# Nanobody substitutions against a Streptomyces VOC family protein

The target was a VOC family protein from Streptomyces.

Target sequence: MSILKTYARLYADSVEQALPLLQQLTGSAEPDLRFTDGEVELVGIGDFLLFAGPPEERAKHMHASATVVVADLDDLTETLIAGGAVITEAATPAPTGRYLYARHVGGPEVEYVEWTPDLVQRIISQ

Starting nanobody (numbered sequentially along the chain, like the target): EVQLVESGGGLVQPGGSLRLSCAASGVTFDIFFMGWFRQAPGKGREFVATHSSYGGDVRTNYADSVKGRFTISRDNAGNSVYLQMNSLRAEDTAVYYCLFVELLSGSRFYFTDYWGQGTQVTVSS

Backbone model:
């Protein structure tokens, strides 16, 4: 279990409105991750994960407080359960690797992601 | 624009078989991730089977509930995906959706997803 990166989740109407300031704040000219989930566009830049799209669609992502990239999702799951967390969405394959959601003691929900080796190399180990 | 055409759903008895097909047209770049998801009434959409070929690394995954009964496959051109469903059970009743993910930039890992409109599979005695 090794945390590789933690994203602060941000929500906006559009990438065009939100991205310029994030580029300035992070010093990054381009996102290092950008993709769609239906009508919502996800953009990874620095330690921000921007969710942009129609209010009702992006609201489906707002239950989680953070997105945490880990080296080994199975090891993380053991630690979460031993610590009293509940897996609310089981590990699921995705283009970036696989993800799950867990609710921590006290109520906060977090998305945990294990990236593919290629993505780890490109974003973490670069 | 990518468009998806799903087919192969229908009504079948328990223990029967169906083969779902999904074909993509209008693809400009590589499709590197594809799969089948399903949604039963009153439930969320759940993964059934996925096929990934990013970076030449080919992987298939199956939900535990379908392992050994369902097989995902891809044609040689890579623009069609199939789900062979054997030994069907009542709990397999759902709307099945295909998913295609097109890689827009390999250098920046930019991609976009496309979902089919769904095909109904009903398993009833």
């Amino acid at each position: 279990m090794s945390i590789l990166k933690t994203y602060a989740r941000l929500y906006a109407d559009s990438v065009e409105q939100a991205l310029p300031l994030l580029q300035q704040l992070t010093g990054s000219a381009e996102p290092d991750l950008r993709f769609t989930d239906g009508e919502v566009e996800l953009v990874g830049i620095g330690d921000f994960l921007l969710f942009a799209g129609p209010p009702e669609e992006r609201a489906k992502h707002m239950h989680a407080s953070a997105t945490v990239v880990v080296a080994d999702l199975d090891d993380l799951t053991e630690t979460l359960i031993a610590g009293g967390a509940v897996i609310t969405e089981a590990a699921t394959p995705a283009p970036t690797g696989r993800y799950l959601y867990a609710r921590h003691v006290g109520g906060p929900e977090v998305e945990y992601v294990e990236w593919t080796p290629d993505l780890v190399q490109r974003i973490i180990s670069q | 624009e990518v468009q998806l055409v799903e087919s192969g759903g229908g009504l079948v008895q328990p223990g029967g078989s169906l083969r779902l097909s999904c074909a993509a047209s209008g693809v400009t770049f590589d499709i590197f991730f594809m799969g089948w998801f399903r949604q039963a009434p009153g439930k969320g959409r759940e993964f059934v089977a996925t096929h990934s070929s990013y970076g030449g690394d080919v992987r298939t995954n199956y939900a535990d509930s379908v392992k050994g009964r369902f097989t995902i496959s891809r044609d040689n051109a890579g623009n069609s995906v199939y789900l062979q469903m054997n030994s069907l059970r009542a709990e397999d009743t759902a709307v099945y959706y295909c998913l295609f993910v097109e890689l827009l930039s390999g250098s920046r890992f930019y991609f976009t997803d496309y979902w089919g409109q769904g095909t109904q599979v009903t398993v009833s005695s």

All structures and effects described here were predicted, and none rests on a binding measurement.

## CDR3 and the target's strand at residues 32–37

T50Y+R59M+D113H was strongly disfavored by the calculation. In the starting design, binder Thr50 lay against target Pro93, and binder Arg59 had no persistent partner. Binder Asp113 hydrogen-bonded to target Thr36 and Gly38, close to the like charge of Asp37. The mutant could not be placed reliably on the target, and no single substitution could be blamed.

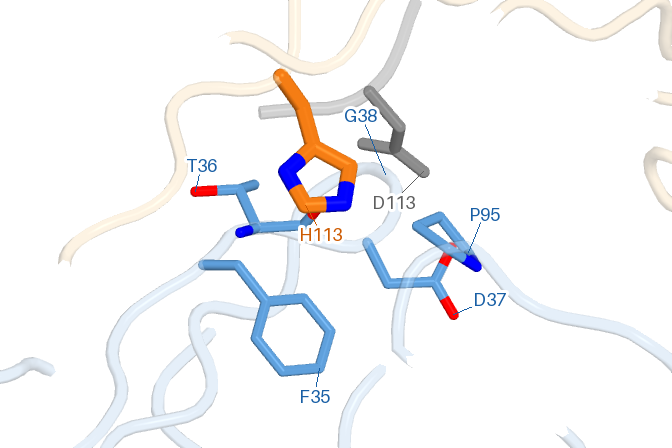
D113H near target Thr36, Asp37 and Gly38, with the old side chain in gray, the new one in orange and target residues in blue. Only one of the repeated predictions is pictured each time, with dashes for its possible hydrogen bonds; the description keeps to bonds found in a majority of the models.

With G106A+Y110E, predicted affinity decreased. Binder Tyr110 had covered target Pro31, Leu33 and Arg34 and hydrogen-bonded to the Pro31 backbone, whereas glutamate only grazed Arg34. Binder Ala106 gained a backbone hydrogen bond to target Arg122, and binder Arg108 a salt bridge to target Glu30. These gains apparently did not make up for the lost tyrosine contacts.

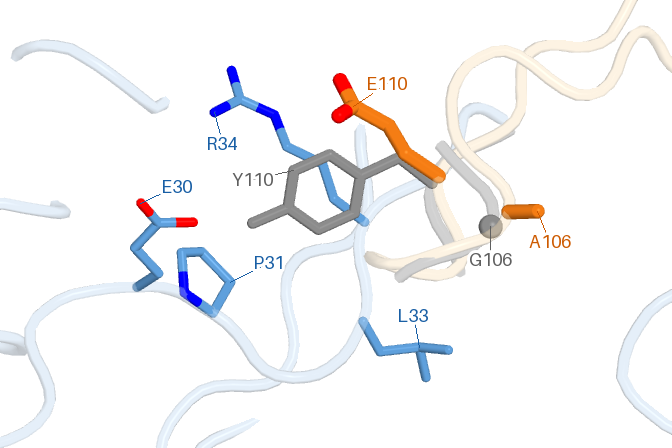
Y110E and G106A, shown with target Glu30, Pro31, Leu33 and Arg34.

F33L+G55S+Y110F came out far behind in the prediction and yielded no dependable complex. Binder Phe33 had rested on target Pro93, Ala94 and Pro95, while binder Gly55 had no regular contact. Losing the Phe33 ring or the hydroxyl of binder Tyr110 could have mattered, but the effects were not separated. The starting design remained the parent.

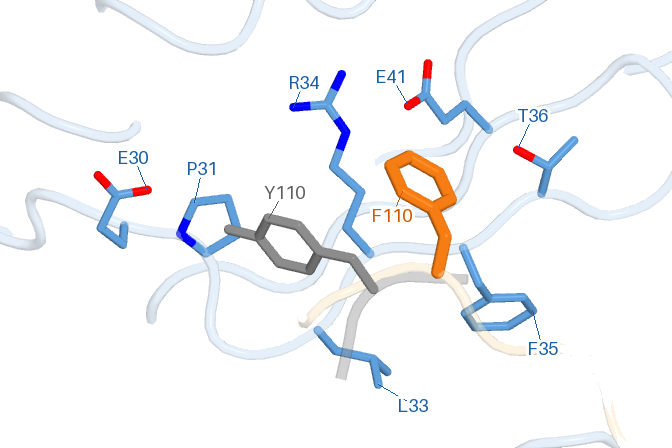
Y110F beside target Pro31, Leu33 and Arg34.

## CDR2, CDR3 and the target's C-terminal region

Predicted binding was stronger for Y54F+V101A+S107E, which became the parent. Binder Tyr54 had only brushed target Asp118 and Arg122, whereas phenylalanine packed against both. Binder Ala101 kept the contact that valine had made with target Pro95, and binder Glu107, like serine, scarcely reached Arg122. Binder Gly106 also gained a backbone hydrogen bond to that arginine. Closer packing on this target helix may have helped, although no substitution was tested alone.

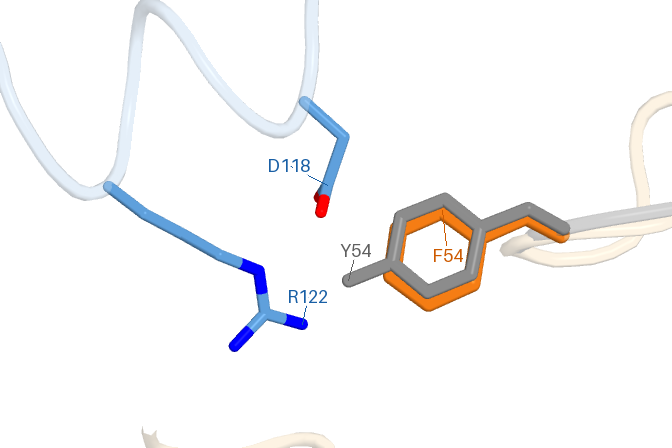
Y54F beside target Asp118 and Arg122.

S52Y+G106A brought a large increase in predicted affinity and was carried forward. Binder Ser52 had lacked a stable partner, but the larger tyrosine reached target Thr116. Binder Ala106 retained the backbone hydrogen bond to target Arg122. CDR3 contacts also shifted: binder Phe109 gained target Arg122 while leaving Leu33 and Thr96, and binder Asp113 paired its backbone with that of target Thr36.

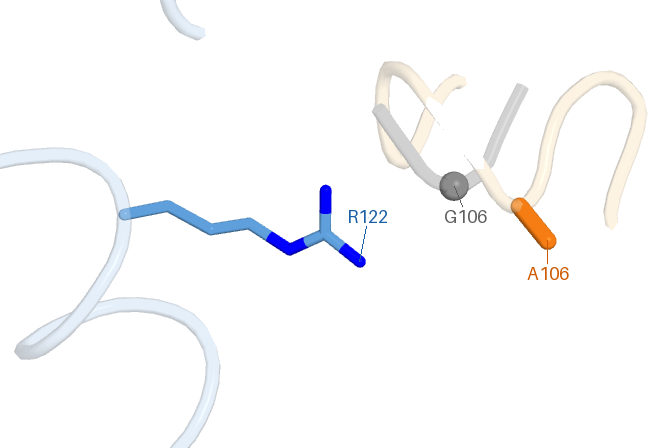
G106A beside target Arg122.

The reversion Y52S was disfavored by the calculation. It removed the contact with target Thr116, and binder Asp113 lost its backbone pairing with target Thr36 and its contacts with Asp37 and Gly38. Since Ala106 was still present in the binder, this mutant showed that Tyr52 contributed in its own right, probably by spanning a gap that serine could not.

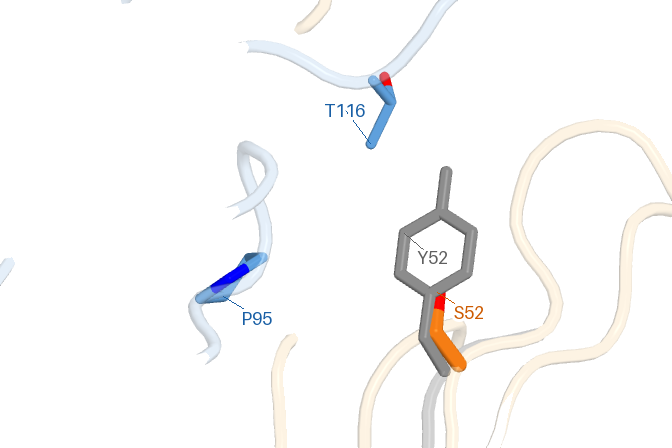
Y52S with target Pro95 and Thr116.

## The target's strand and the loop around Pro95

Y110L weakened predicted binding. Leucine packed against target Arg34, as tyrosine did in the parent, but neighboring binder Phe111 lost its backbone hydrogen bond to that residue. The tyrosine may have helped to position CDR3 along the target strand, although the direct contacts alone did not explain the difference.

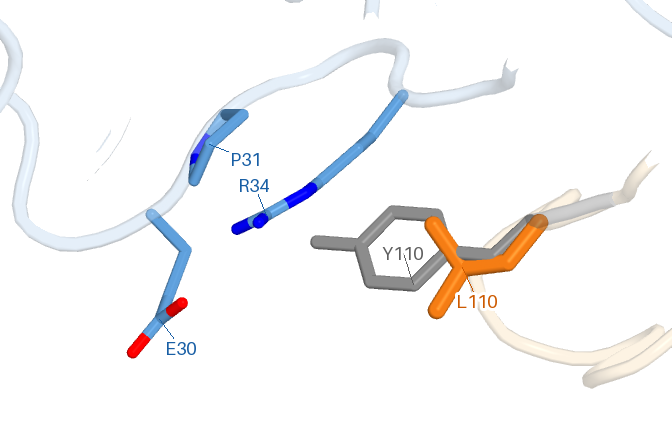
Y110L with target Glu30, Pro31 and Arg34.

F32N+D113N came out behind in the prediction. Binder Phe32 had lain against target Pro95, a contact that the small, polar asparagine did not maintain. Binder Asn113 kept the backbone pairing with target Thr36 and replaced the like-charge approach to Asp37 with a hydrogen bond, but lost the bond to Gly38. Relieving the repulsion looked chemically favorable, so the missing ring was the likelier cause.

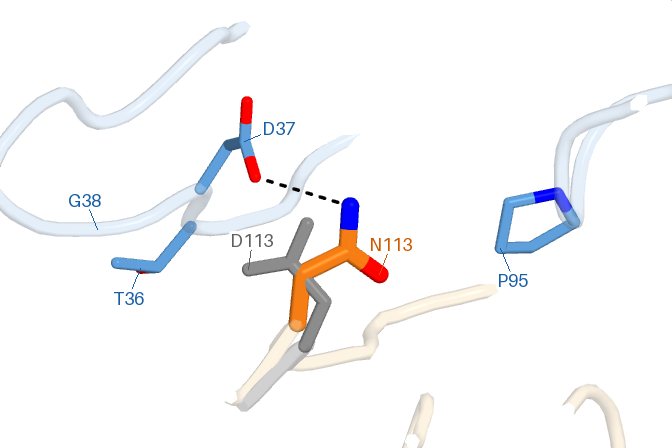
D113N beside target Thr36, Asp37, Gly38 and Pro95.

For F32D+Y52I, predicted affinity decreased sharply, and the binder had no well-defined placement. The substitutions removed the aromatic rings that had touched target Pro95 and Thr116, respectively. Aspartate would be a poor partner for a nonpolar proline ring, and isoleucine has less reach than tyrosine, so either could have contributed.

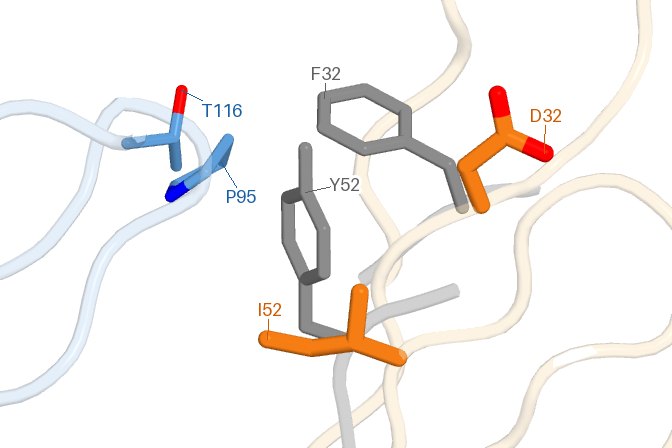
Y52I and F32D, shown with target Pro95 and Thr116.

The calculation also strongly disfavored Y52V+A101R, for which no trustworthy complex emerged. Valine replaced the binder ring that had reached target Thr116, while a long, charged arginine replaced binder Ala101 against target Pro95. Crowding near the proline was plausible, but could not be distinguished from the loss of the tyrosine.

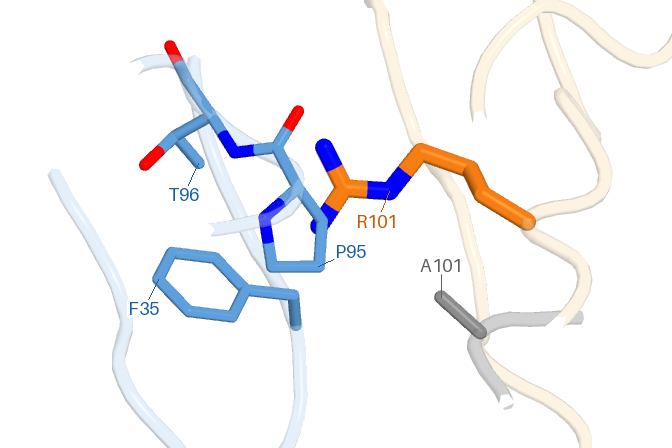
A101R near target Phe35, Pro95 and Thr96.

Predicted binding was much weaker with F32M+F111P, and the mutant's position on the target was uncertain. In the parent, binder Phe111 formed backbone hydrogen bonds with target Arg34 and Thr36 and packed against Phe35, Pro95 and Thr96. Proline lacks both an aromatic ring and a backbone NH, so it probably disrupted packing and strand pairing together. The accompanying loss of binder Phe32 from target Pro95 may have added to the effect.

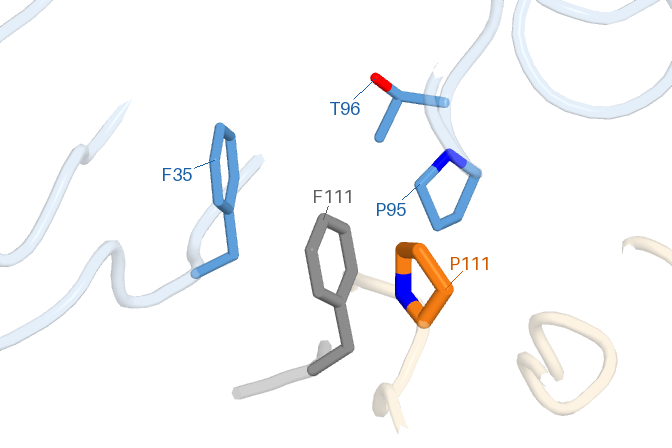
F111P near target Phe35, Pro95 and Thr96.

## CDR3 side chains along the target's strand and helix

R108G lowered predicted affinity. Binder Arg108 had packed against target Glu30, whereas glycine made only glancing contact with target Asp32, Leu33 and Arg34. Binder Glu107 and Phe109 both lost their hold on target Arg122, and binder Asp113 lost its backbone pairing with target Thr36. These scattered changes suggested that the flexible glycine let the loop settle differently.

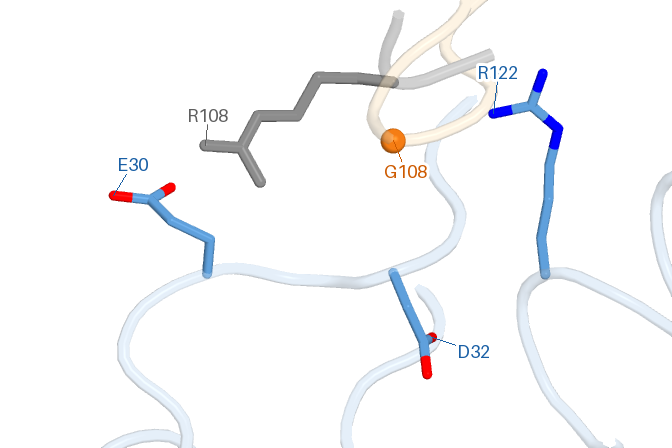
R108G with target Glu30, Asp32 and Arg122.

D113L was favored by the calculation and became the parent. Leucine preserved the backbone pairing with target Thr36 and the packing against Asp37. It gave up the hydrogen bond to target Gly38 but newly reached Pro95. The benefit probably came from removing a negative charge beside Asp37 while adding nonpolar contact with the proline.

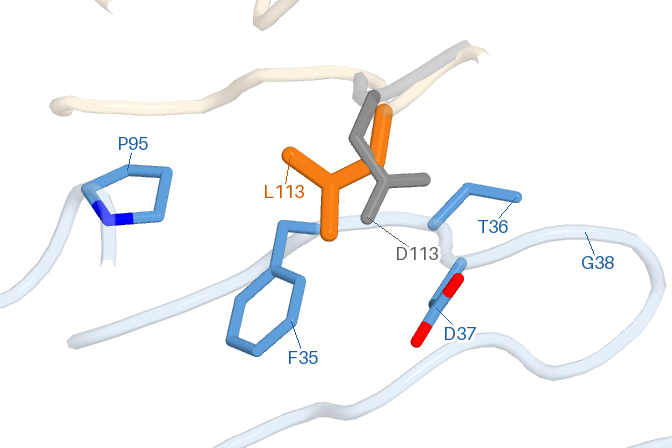
D113L among target Phe35, Thr36, Asp37, Gly38 and Pro95.

L113K left predicted affinity essentially unchanged, and leucine was retained. Lysine kept the contacts with target Thr36 and Pro95, touched Phe35 and formed a salt bridge with Asp37. The cost of stripping water from the charged groups may have offset that salt bridge. Both side chains reached Pro95 without repelling Asp37, which could account for their similar outcomes.

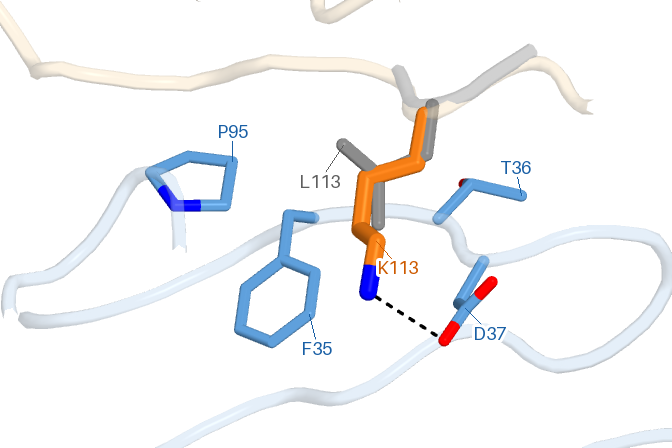
L113K among target Phe35, Thr36, Asp37 and Pro95.

D30R+Y110D came out level with the parent in the prediction and was not adopted. Binder residue 30 made no lasting contact as either aspartate or arginine. Binder Asp110 only skimmed target Arg34, and binder Phe111 lost its backbone hydrogen bond to that residue. The same bond had been lost with the disfavored Y110L, and the contacts did not explain why this mutant was tolerated.

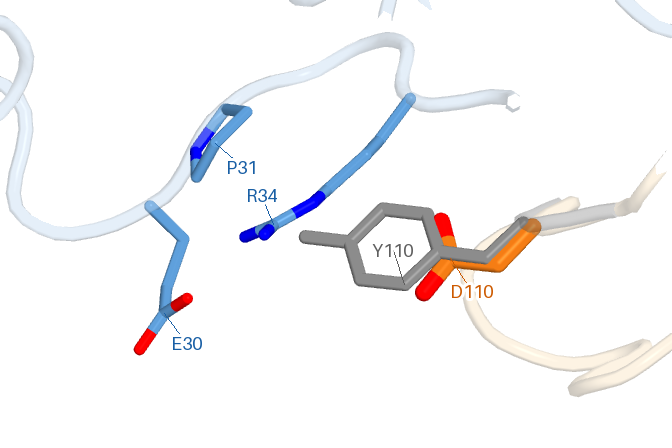
Y110D with target Glu30, Pro31 and Arg34.

With R59Y+F109K+F111D, predicted binding was far weaker. Binder Tyr59 lost the arginine's marginal contact with target Thr116 and Pro117. Binder Lys109 formed a backbone hydrogen bond with target Arg34 but gave up the phenylalanine's packing on Leu119 and Arg122. Binder Asp111 kept its backbone bonds to target Arg34 and Thr36, yet no longer packed against Phe35, Pro95 or Thr96. The individual effects were unresolved, but strand pairing appeared insufficient without the aromatic packing.

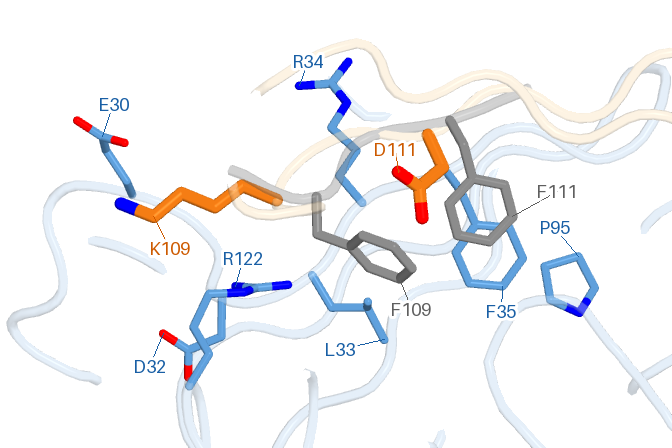
F111D and F109K, shown with target Arg34, Phe35, Pro95 and Arg122.

T112N made no appreciable difference to predicted binding, so the parent stood. Binder Thr112 had only lightly touched target Thr36, whereas asparagine packed against it and formed a hydrogen bond. That bond may simply have replaced an equivalent one with water.

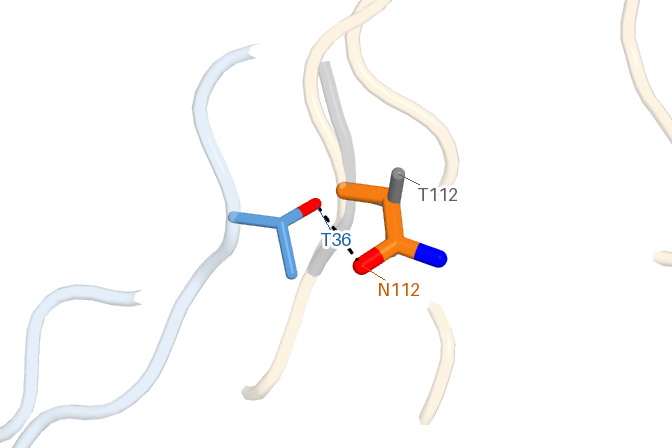
T112N beside target Thr36.

A106E was neither favored nor disfavored by the calculation and was not kept. Like alanine, the binder's glutamate hydrogen-bonded to target Arg122 through its backbone, and no salt bridge appeared. Glycine had also been able to make this bond, consistent with a contact that needed no particular side chain.

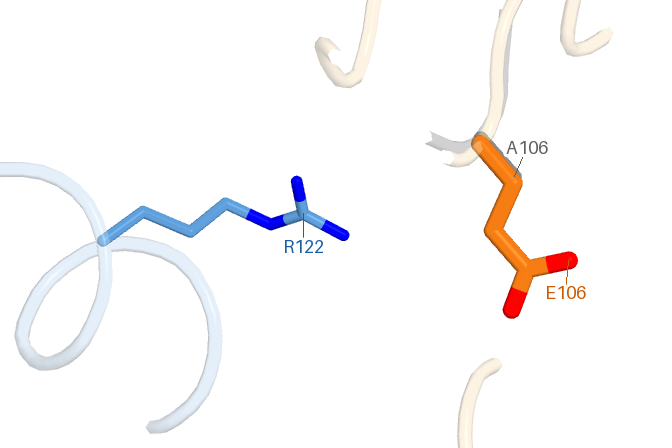
A106E beside target Arg122.

## The complete interface

The best design carried S52Y+Y54F+V101A+G106A+S107E+D113L. Its predicted binding was much stronger than that of the starting nanobody, and its interface was modelled with confidence.

Final sequence: EVQLVESGGGLVQPGGSLRLSCAASGVTFDIFFMGWFRQAPGKGREFVATHYSFGGDVRTNYADSVKGRFTISRDNAGNSVYLQMNSLRAEDTAVYYCLFAELLSAERFYFTLYWGQGTQVTVSS

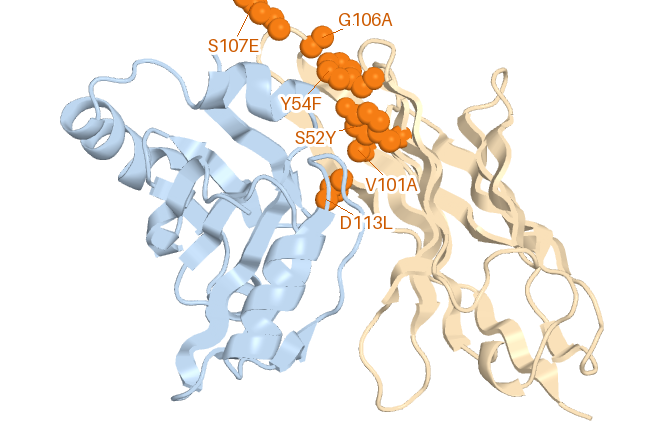
The whole final complex, with the target in pale blue, the binder in pale orange and side chains that differ from the start as orange spheres.

The predictions favored a largely nonpolar surface around the target loop from Thr92 to Thr96. Binder Phe32, Phe33, Phe37, Phe47 and Phe111 supplied aromatic rings there, with smaller side chains at Thr50, Asn61 and Ala101. Every mutant that replaced Phe32, Phe33 or Phe111, or put a bulky residue at binder position 50 or 101, fell behind in the prediction, although each carried other substitutions too.

Along the target strand, the calculation favored CDR3 backbone pairing with Arg34 and Thr36, through binder positions 111 and 113. Position 113 did best with leucine or lysine, which reached target Pro95 and placed no negative charge beside Asp37. Arginine was preferred to glycine at binder position 108. Tyrosine was preferred to leucine at 110, although one mutant with aspartate there was tolerated.

Near the target's C-terminus, the predictions favored binder Tyr52 against Thr116, and the best design also placed binder Phe54 and Phe109 on the helix bearing Asp118, Leu119 and Arg122. Overall, they argued against trading interface rings for small or charged side chains and against proline in the paired strand. Extra polar groups at binder positions 106, 112 and 113 brought no further predicted gain.